Side-chain swaps in a nanobody against a RelE/ParE family toxin

The target is a RelE/ParE family toxin from a type II toxin-antitoxin system of TACK group archaea. The site spans largely hydrophobic strands and neighboring helices, bordered by charged residues.

Target sequence: MTYRILVHKNAVSFLRQLDSRLRDNIVEHLKQLEDFPRTRLDVVKIAGEENTFRLRVGKYRVLFRIYEEEKVIVIVKADLRSRIYK

Starting nanobody: EVQLQASGGGFVQPGGSLRLSCAASGATSNFVESGWFRQAPGKEREFVSAIQWVLDLFHYYADSVKGRFTISRDNSKNTVYLQMNSLRAEDTATYYCAWSKFPIDGAIFKYWGQGTQVTVSS

In silico complex, binder last:
């Protein structure tokens, strides 16, 4: 089964500020999450948070959460490595 | 409060087309995704299609409707549409629109319309 990707407006706002080439690369990585966990993406689970993960794309980090019953992955936040923490 | 009004259903012959509309009114800020679901008598409600309001990069369709149905939106009218082409008898169902809004706690789709009947028969 594949997941539907839903991008939070805060992550959308960040992505819109990037030049198109970098944005397209990040979006391509997000689309690969549709096949989670059968991906080759750089993903780690966040300790202490339920179904929450971090994806690395170059110098950028993407926080996402899985809603298994709905088969949806919500992209909660995207930012530079040092700023994803919020 | 948010209220959803779905419309555009009707009776159509196989091979025909219908266009469903779902208009949202009330507090529409923070909507992120709109979707269509359908339920035939005696069956579970099933996903049909979904579209995101802020990024036009993620459109989703159930396998059974790919190539025949097209979802679209008009942000100025807070309305989502479902263009249904090449309709078949198995598309007969009550069609429901649903919106999601952040923050998501519990169900992804929190707001639901009353539904509009689509009947495909000779």
């Amino acid at each position: 089964m594949t997941y539907r990707i839903l991008v939070h407006k805060n992550a959308v706002s960040f992505l819109r500020q990037l030049d198109s080439r970098l944005r397209d690369n990040i979006v391509e990585h997000l689309k690969q999450l549709e096949d989670f966990p059968r991906t080759r993406l750089d993903v780690v689970k966040i300790a202490g948070e339920e179904n929450t993960f971090r994806l690395r794309v170059g110098k950028y980090r993407v926080l996402f959460r899985i809603y298994e019953e709905e088969k949806v992955i919500v992209i909660v936040k995207a930012d530079l490595r040092s700023r994803i923490y919020k | 409060e948010v209220q959803l009004q779905a419309s555009g259903g009707g009776f159509v012959q196989p091979g025909g087309s219908l266009r469903l509309s779902c208009a949202a009114s009330g507090a529409t800020s923070n909507f992120v995704e709109s979707g269509w679901f359908r339920q035939a008598p005696g069956k579970e409600r099933e996903f049909v299609s979904a579209i995101q309001w802020v990024l036009d990069l993620f459109h989703y369709y159930a396998d059974s409707v790919k190539g025949r149905f097209t979802i679209s939106r008009d942000n100025s009218k807070n309305t989502v549409y479902l263009q249904m082409n090449s309709l078949r008898a198995e598309d007969t169902a009550t069609y429901y629109c649903a919106w999601s809004k952040f923050p998501i706690d519990g169900a992804i789709f929190k707001y639901w319309g009353q539904g509009t009947q689509v009947t495909v028969s000779s």

Numbering is sequential along each chain, with no antibody scheme. Every effect reported here rests on a computed assessment of a predicted interface, so neither structures nor outcomes are measured. Each design is built from and compared with the reference, the best design so far.

Q: What does V32L in the binder's CDR1 do?

A: It is predicted to be neutral and is not kept. Valine rests against target Leu6, and the longer leucine also reaches target His8, without evident gain.

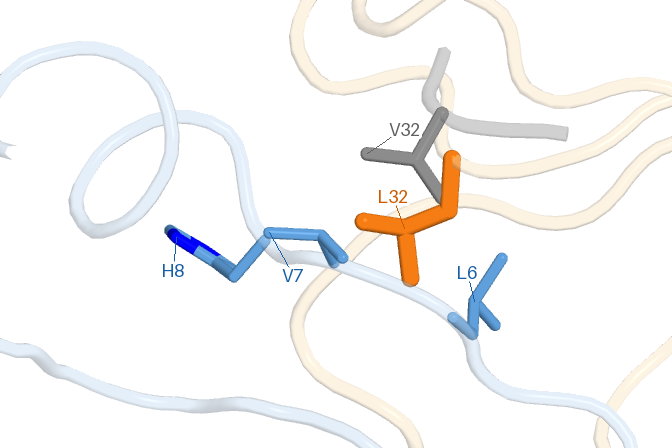
V32L beside target Leu6, Val7 and His8, with the old side chain gray, the new one orange and target residues blue. Only one of the repeated predictions is pictured each time, with dashes for its possible hydrogen bonds; some don't hold up in repeat predictions, and the text doesn't count them.

Q: How does I108V in CDR3 fare?

A: Predicted affinity is about unchanged, and the reference stands. The smaller side chain trades target Tyr67 for Val72, while its backbone gains a hydrogen bond to target Glu70. These changes may offset each other.

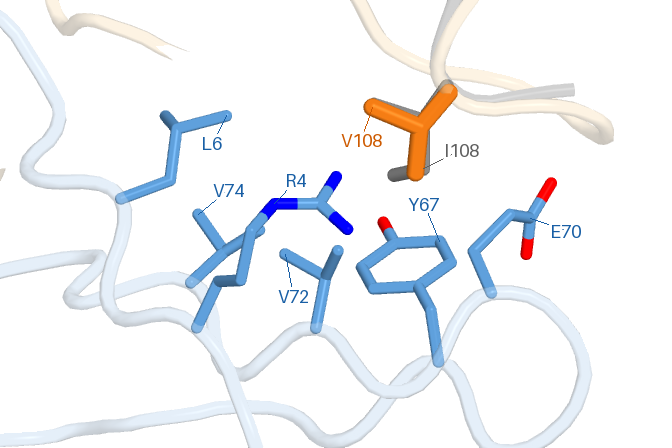
I108V with target Tyr67, Glu70 and Val72.

Q: What follows from combining V32L, L55T in CDR2 and P103G in CDR3?

A: Predicted affinity rises, making this the reference. Binder Leu32 still meets target Leu6, and Thr55 keeps target Val12 but loses Val7. Binder Phe58 gains target Leu30, while binder Ile104 and Ile108 leave target Tyr67. Position 103 has no lasting contact either way. Glycine may relax the loop, but no swap can be credited alone.

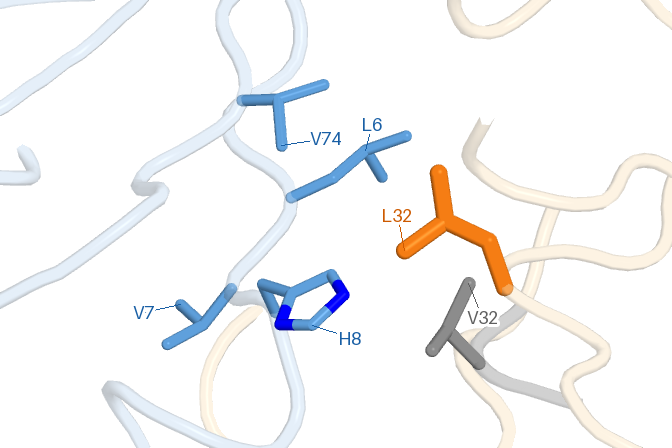
V32L with target Leu6, His8 and Val74.

Q: What happens with F58M in CDR2 plus I108F?

A: Predicted affinity falls sharply, and the binder cannot be placed reliably. In the reference, Phe58 lies against target Ile5, Val7, Leu30 and Lys31, and Ile108 against target Glu70. Methionine may fill the ring's hydrophobic patch poorly, or phenylalanine may crowd CDR3. Neither is kept.

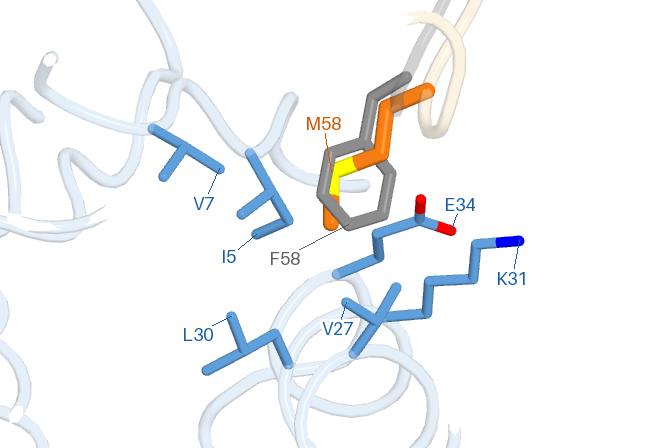
F58M with target Ile5, Val7, Leu30 and Lys31.

Q: How does V54W in CDR2 pair with F102S in CDR3?

A: The pair is predicted to be neutral and is set aside. Trp54 keeps target Lys9, loses Val12 and makes a backbone hydrogen bond to target Arg16. Serine gives up phenylalanine's packing against target His8, Tyr67 and Val74, only grazing His8. Gains elsewhere, including a backbone hydrogen bond from binder Ile104 to target Tyr67, may compensate.

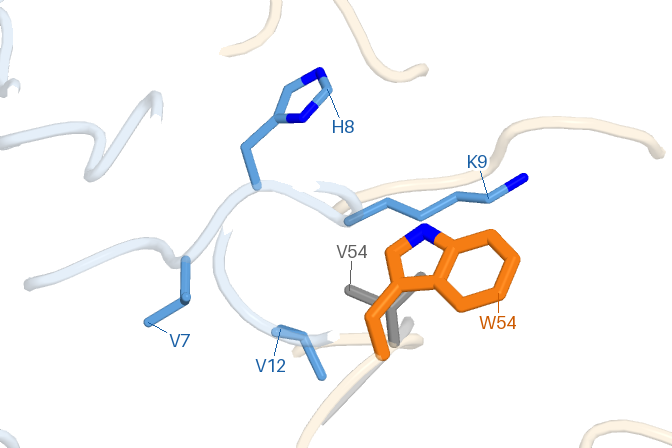
V54W with target Lys9 and Val12.

Q: What about V54L and L57G in CDR2, with G106I in CDR3?

A: The set is computed to be highly unfavorable and is dropped. No dependable binding arrangement emerges. Previously, binder Val54 meets target Lys9 and Val12, Leu57 covers target Val27, and Gly106 brushes target Tyr67. Lost packing at 57 and added bulk at 106 are both plausible causes.

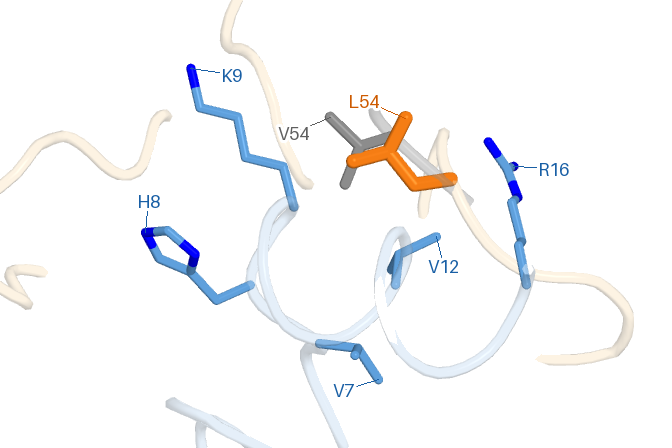
V54L with target Lys9, Val12 and Arg16.

Q: What results from F58D with the CDR3 swaps G106V and F109I?

A: They are predicted to diminish binding greatly and are discarded. The binder sits differently, with Asp58 only skimming target Asn10, and positions 106 and 109 lose their faint contacts. A charge probably suits phenylalanine's hydrophobic patch poorly, though the other swaps may contribute.

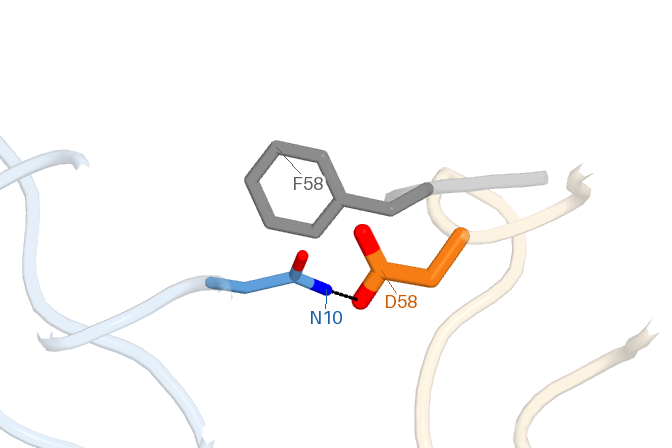
F58D near target Asn10, with the old binder laid onto the new pose.

Q: What does F109A do alone?

A: It is predicted to boost binding and joins the reference. Phenylalanine only grazes target Arg4, and alanine has no stable contact. However, target Tyr67 gains a hydrogen bond from the binder's Gly106 backbone and packing from Ile108, while binder Leu32 leaves target Leu6. Removing the ring may let CDR3 settle more closely.

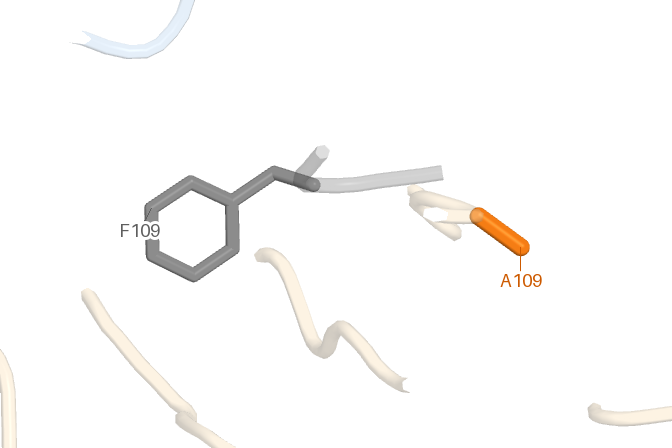
F109A, with the old binder laid onto the new pose and no target residue close enough to draw.

Q: How does G106L fare?

A: It is predicted to be strongly deleterious, so glycine stays. The backbone hydrogen bond to target Tyr67 disappears, as do binder Phe102's packing there and binder Asn30's hydrogen bond to target Lys9. The loop may need glycine's small size or flexibility.

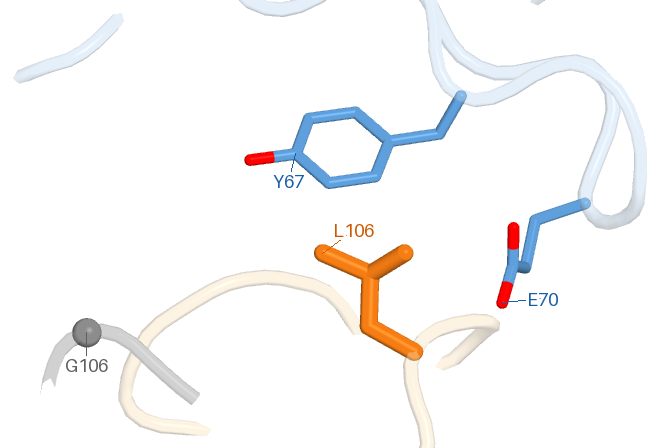
G106L near target Tyr67 and Glu70, with the old binder laid onto the new pose.

Q: What is the effect of Q52V in CDR2?

A: Predicted affinity falls steeply, and the swap is rejected. Glutamine hydrogen bonds to the backbone of target Ile5 and Val7 and touches Leu6. Valine's side chain cannot form such bonds, which may explain why the binder repositions, leaving Val52 in marginal contact with target His8 and Val76.

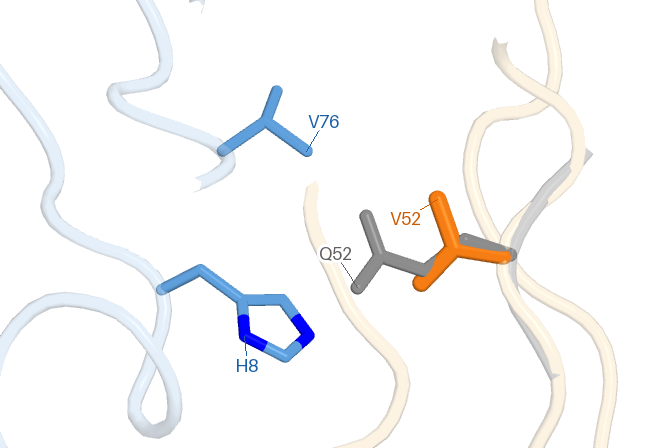
Q52V near target His8 and Val76, with the old binder laid onto the new pose.

Q: What is the effect of Q52D?

A: It is computed to be favorable and is carried forward. Aspartate retains the hydrogen bond to the target's Val7 backbone and nestles against Leu6 and Val7. Binder Leu32 gains target Val74, and Val54 gains target Val7 and Val12, although some other contacts lapse. A shorter polar side chain may preserve the anchor while letting its neighbors repack.

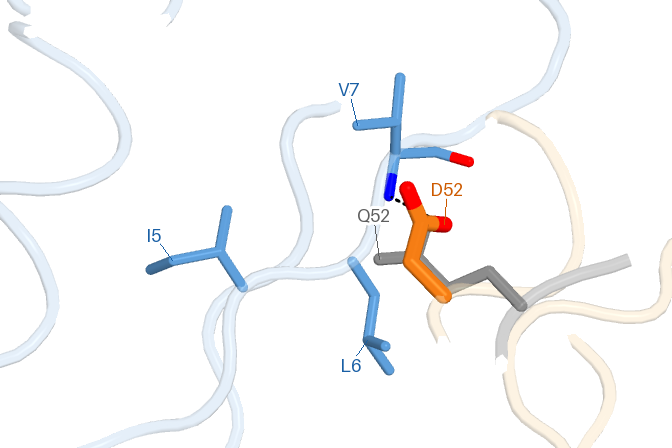
Q52D with target Ile5, Leu6 and Val7.

Q: What happens with G106Y?

A: It is predicted to diminish binding substantially and is not kept. The binder shifts, and tyrosine lies against target Leu6 in place of glycine's backbone bond to target Tyr67. Binder Asn30 and Phe47 lose target Lys9 and Arg4, respectively. Bulk here again appears disruptive.

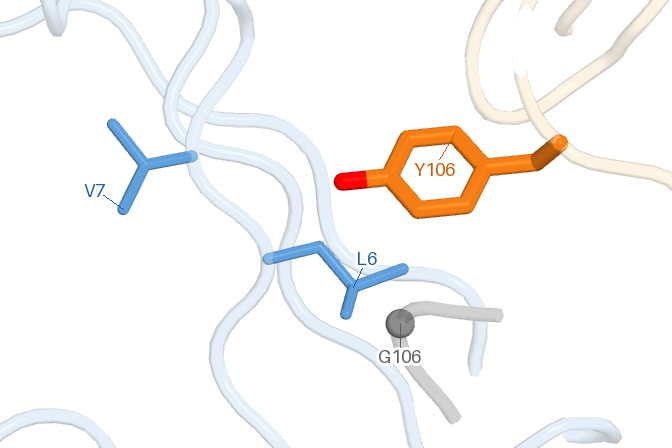
G106Y near target Leu6 and Val7, with the old binder laid onto the new pose.

Q: How do N30D and L32Y in CDR1 combine with F102E?

A: Predicted affinity falls, and the reference holds. Asp30 turns a hydrogen bond with target Lys9 into a salt bridge, and Tyr32 adds target Leu6. Glu102 pairs with target Arg65 but surrenders packing against target His8, Tyr67 and Val74. Binder Lys110 also approaches the like-charged target Arg4. The salt bridges apparently fail to cover the combined costs.

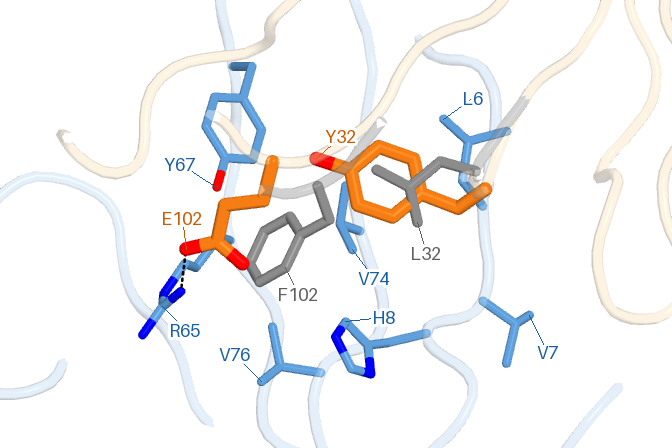
L32Y and F102E with target Leu6, His8, Arg65, Tyr67 and Val74.

Q: What about T55V with I108F?

A: This design is computed to be very unfavorable and is dropped. Thr55 previously touches target Val7, and Ile108 target Tyr67, but the new complex is too uncertain to interpret. Both designs containing I108F end this way, which casts suspicion on the ring without isolating it.

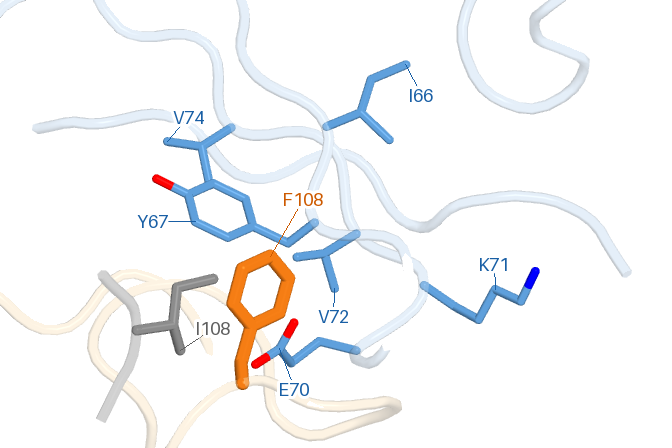
I108F near target Tyr67, Glu70 and Val72, with the variant laid onto the earlier design's pose.

Q: What does A107D in CDR3 do?

A: Predicted affinity falls markedly, so alanine remains. Alanine brushes target Tyr67, whereas aspartate finds no steady partner. Binder Asp105 gains a salt bridge to target Arg4, but Asn30 loses target Lys9, and Val54 loses target Val7 and Val12. The added charge may disturb how the binder sits.

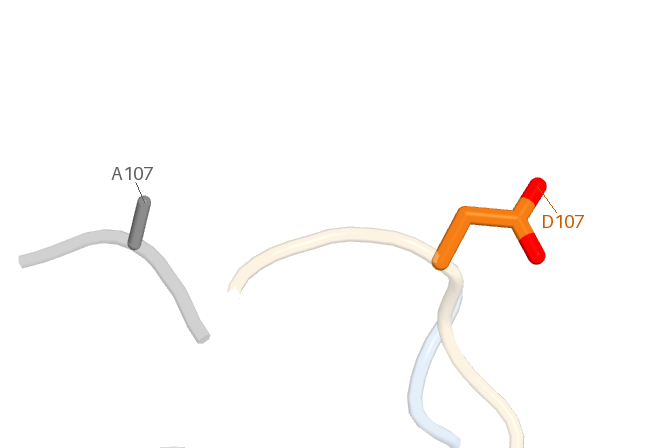
A107D, with the old binder laid onto the new pose and no target residue close enough to draw.

Q: How does V54M pair with F102Y?

A: The pair is predicted to be beneficial and enters the reference. Met54 keeps target Val12 and exchanges Val7 for Lys9. Tyr102 keeps target Tyr67 and Val74, loses His8, and adds Leu6 and Val72. Broader aromatic coverage of the strands may help, although either swap could be responsible.

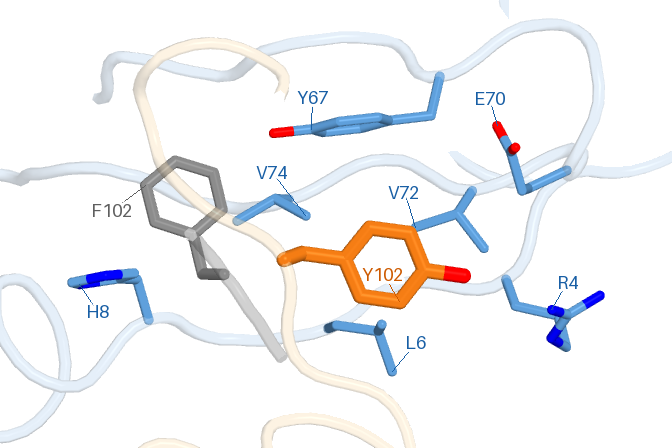
F102Y with target Leu6, Tyr67, Val72 and Val74.

Q: What follows from L32Y with I108V?

A: Together they are predicted to be deleterious, and neither is kept. Tyr32 gains a hydrogen bond to target His8 but loses target Val74, while Val108 retains target Tyr67 and Glu70. The earlier neutral result for I108V points tentatively to tyrosine as the poorer fit.

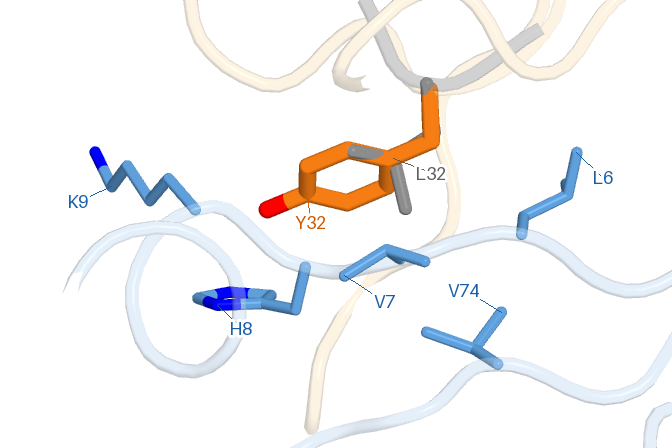
L32Y with target Leu6, His8 and Val74.

Q: What does A107L do?

A: It is predicted to be neutral, leaving the reference unchanged. Leucine loses alanine's faint touch on target Tyr67 and makes no lasting contact. This suggests that aspartate's problem here is its chemistry more than its size.

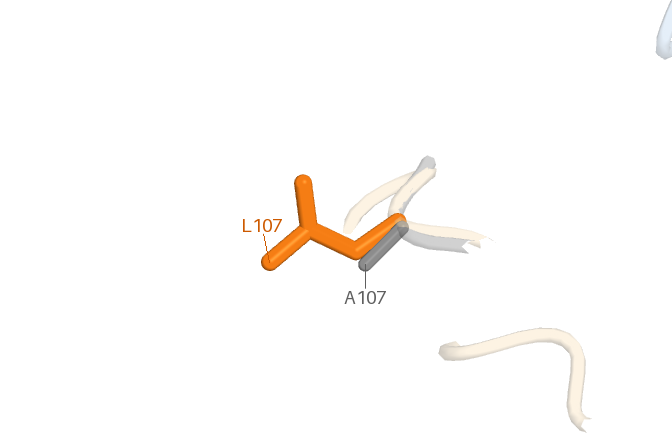
A107L, with no target residue close enough to draw.

The best design overall carries V32L, Q52D, V54M, L55T, F102Y, P103G and F109A. Its predicted affinity is far above that of the start, and its interface is modelled with confidence.

Final nanobody: EVQLQASGGGFVQPGGSLRLSCAASGATSNFLESGWFRQAPGKEREFVSAIDWMTDLFHYYADSVKGRFTISRDNSKNTVYLQMNSLRAEDTATYYCAWSKYGIDGAIAKYWGQGTQVTVSS

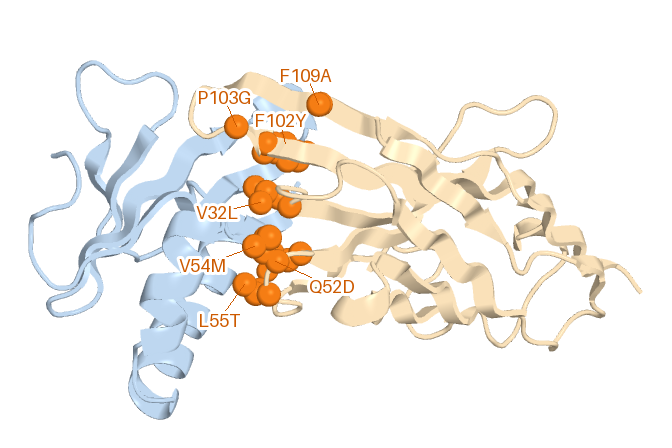
The final complex, with the target pale blue, the binder pale orange and side chains that differ from the start as orange spheres.

For this target, the predictions favor hydrophobic coverage held in place by polar anchors. Aromatic binder residues lie on two patches: Phe58 on target Ile5, Val7, Val27 and Lys31, and Tyr102 on target Leu6, Tyr67, Val72 and Val74. Nonaromatic hydrophobic side chains at binder positions 32, 54, 57, 104 and 108 surround them. Position 52 appears to need a side chain that can hydrogen bond to the target's backbone, with aspartate the best of those tried. Binder Asn30 bonds to target Lys9, while Glu33 and framework Tyr60, both untested, engage target Arg4 and Glu34, respectively.

In CDR3, the predictions favor glycine at 106 and alanine over phenylalanine at 109. They argue against bulk at 106, aspartate at 107 and valine at 52. With less certainty, because those swaps come only in combinations, they also disfavor replacing Phe58, putting glutamate at 102, or placing an aromatic ring at 32 or 108.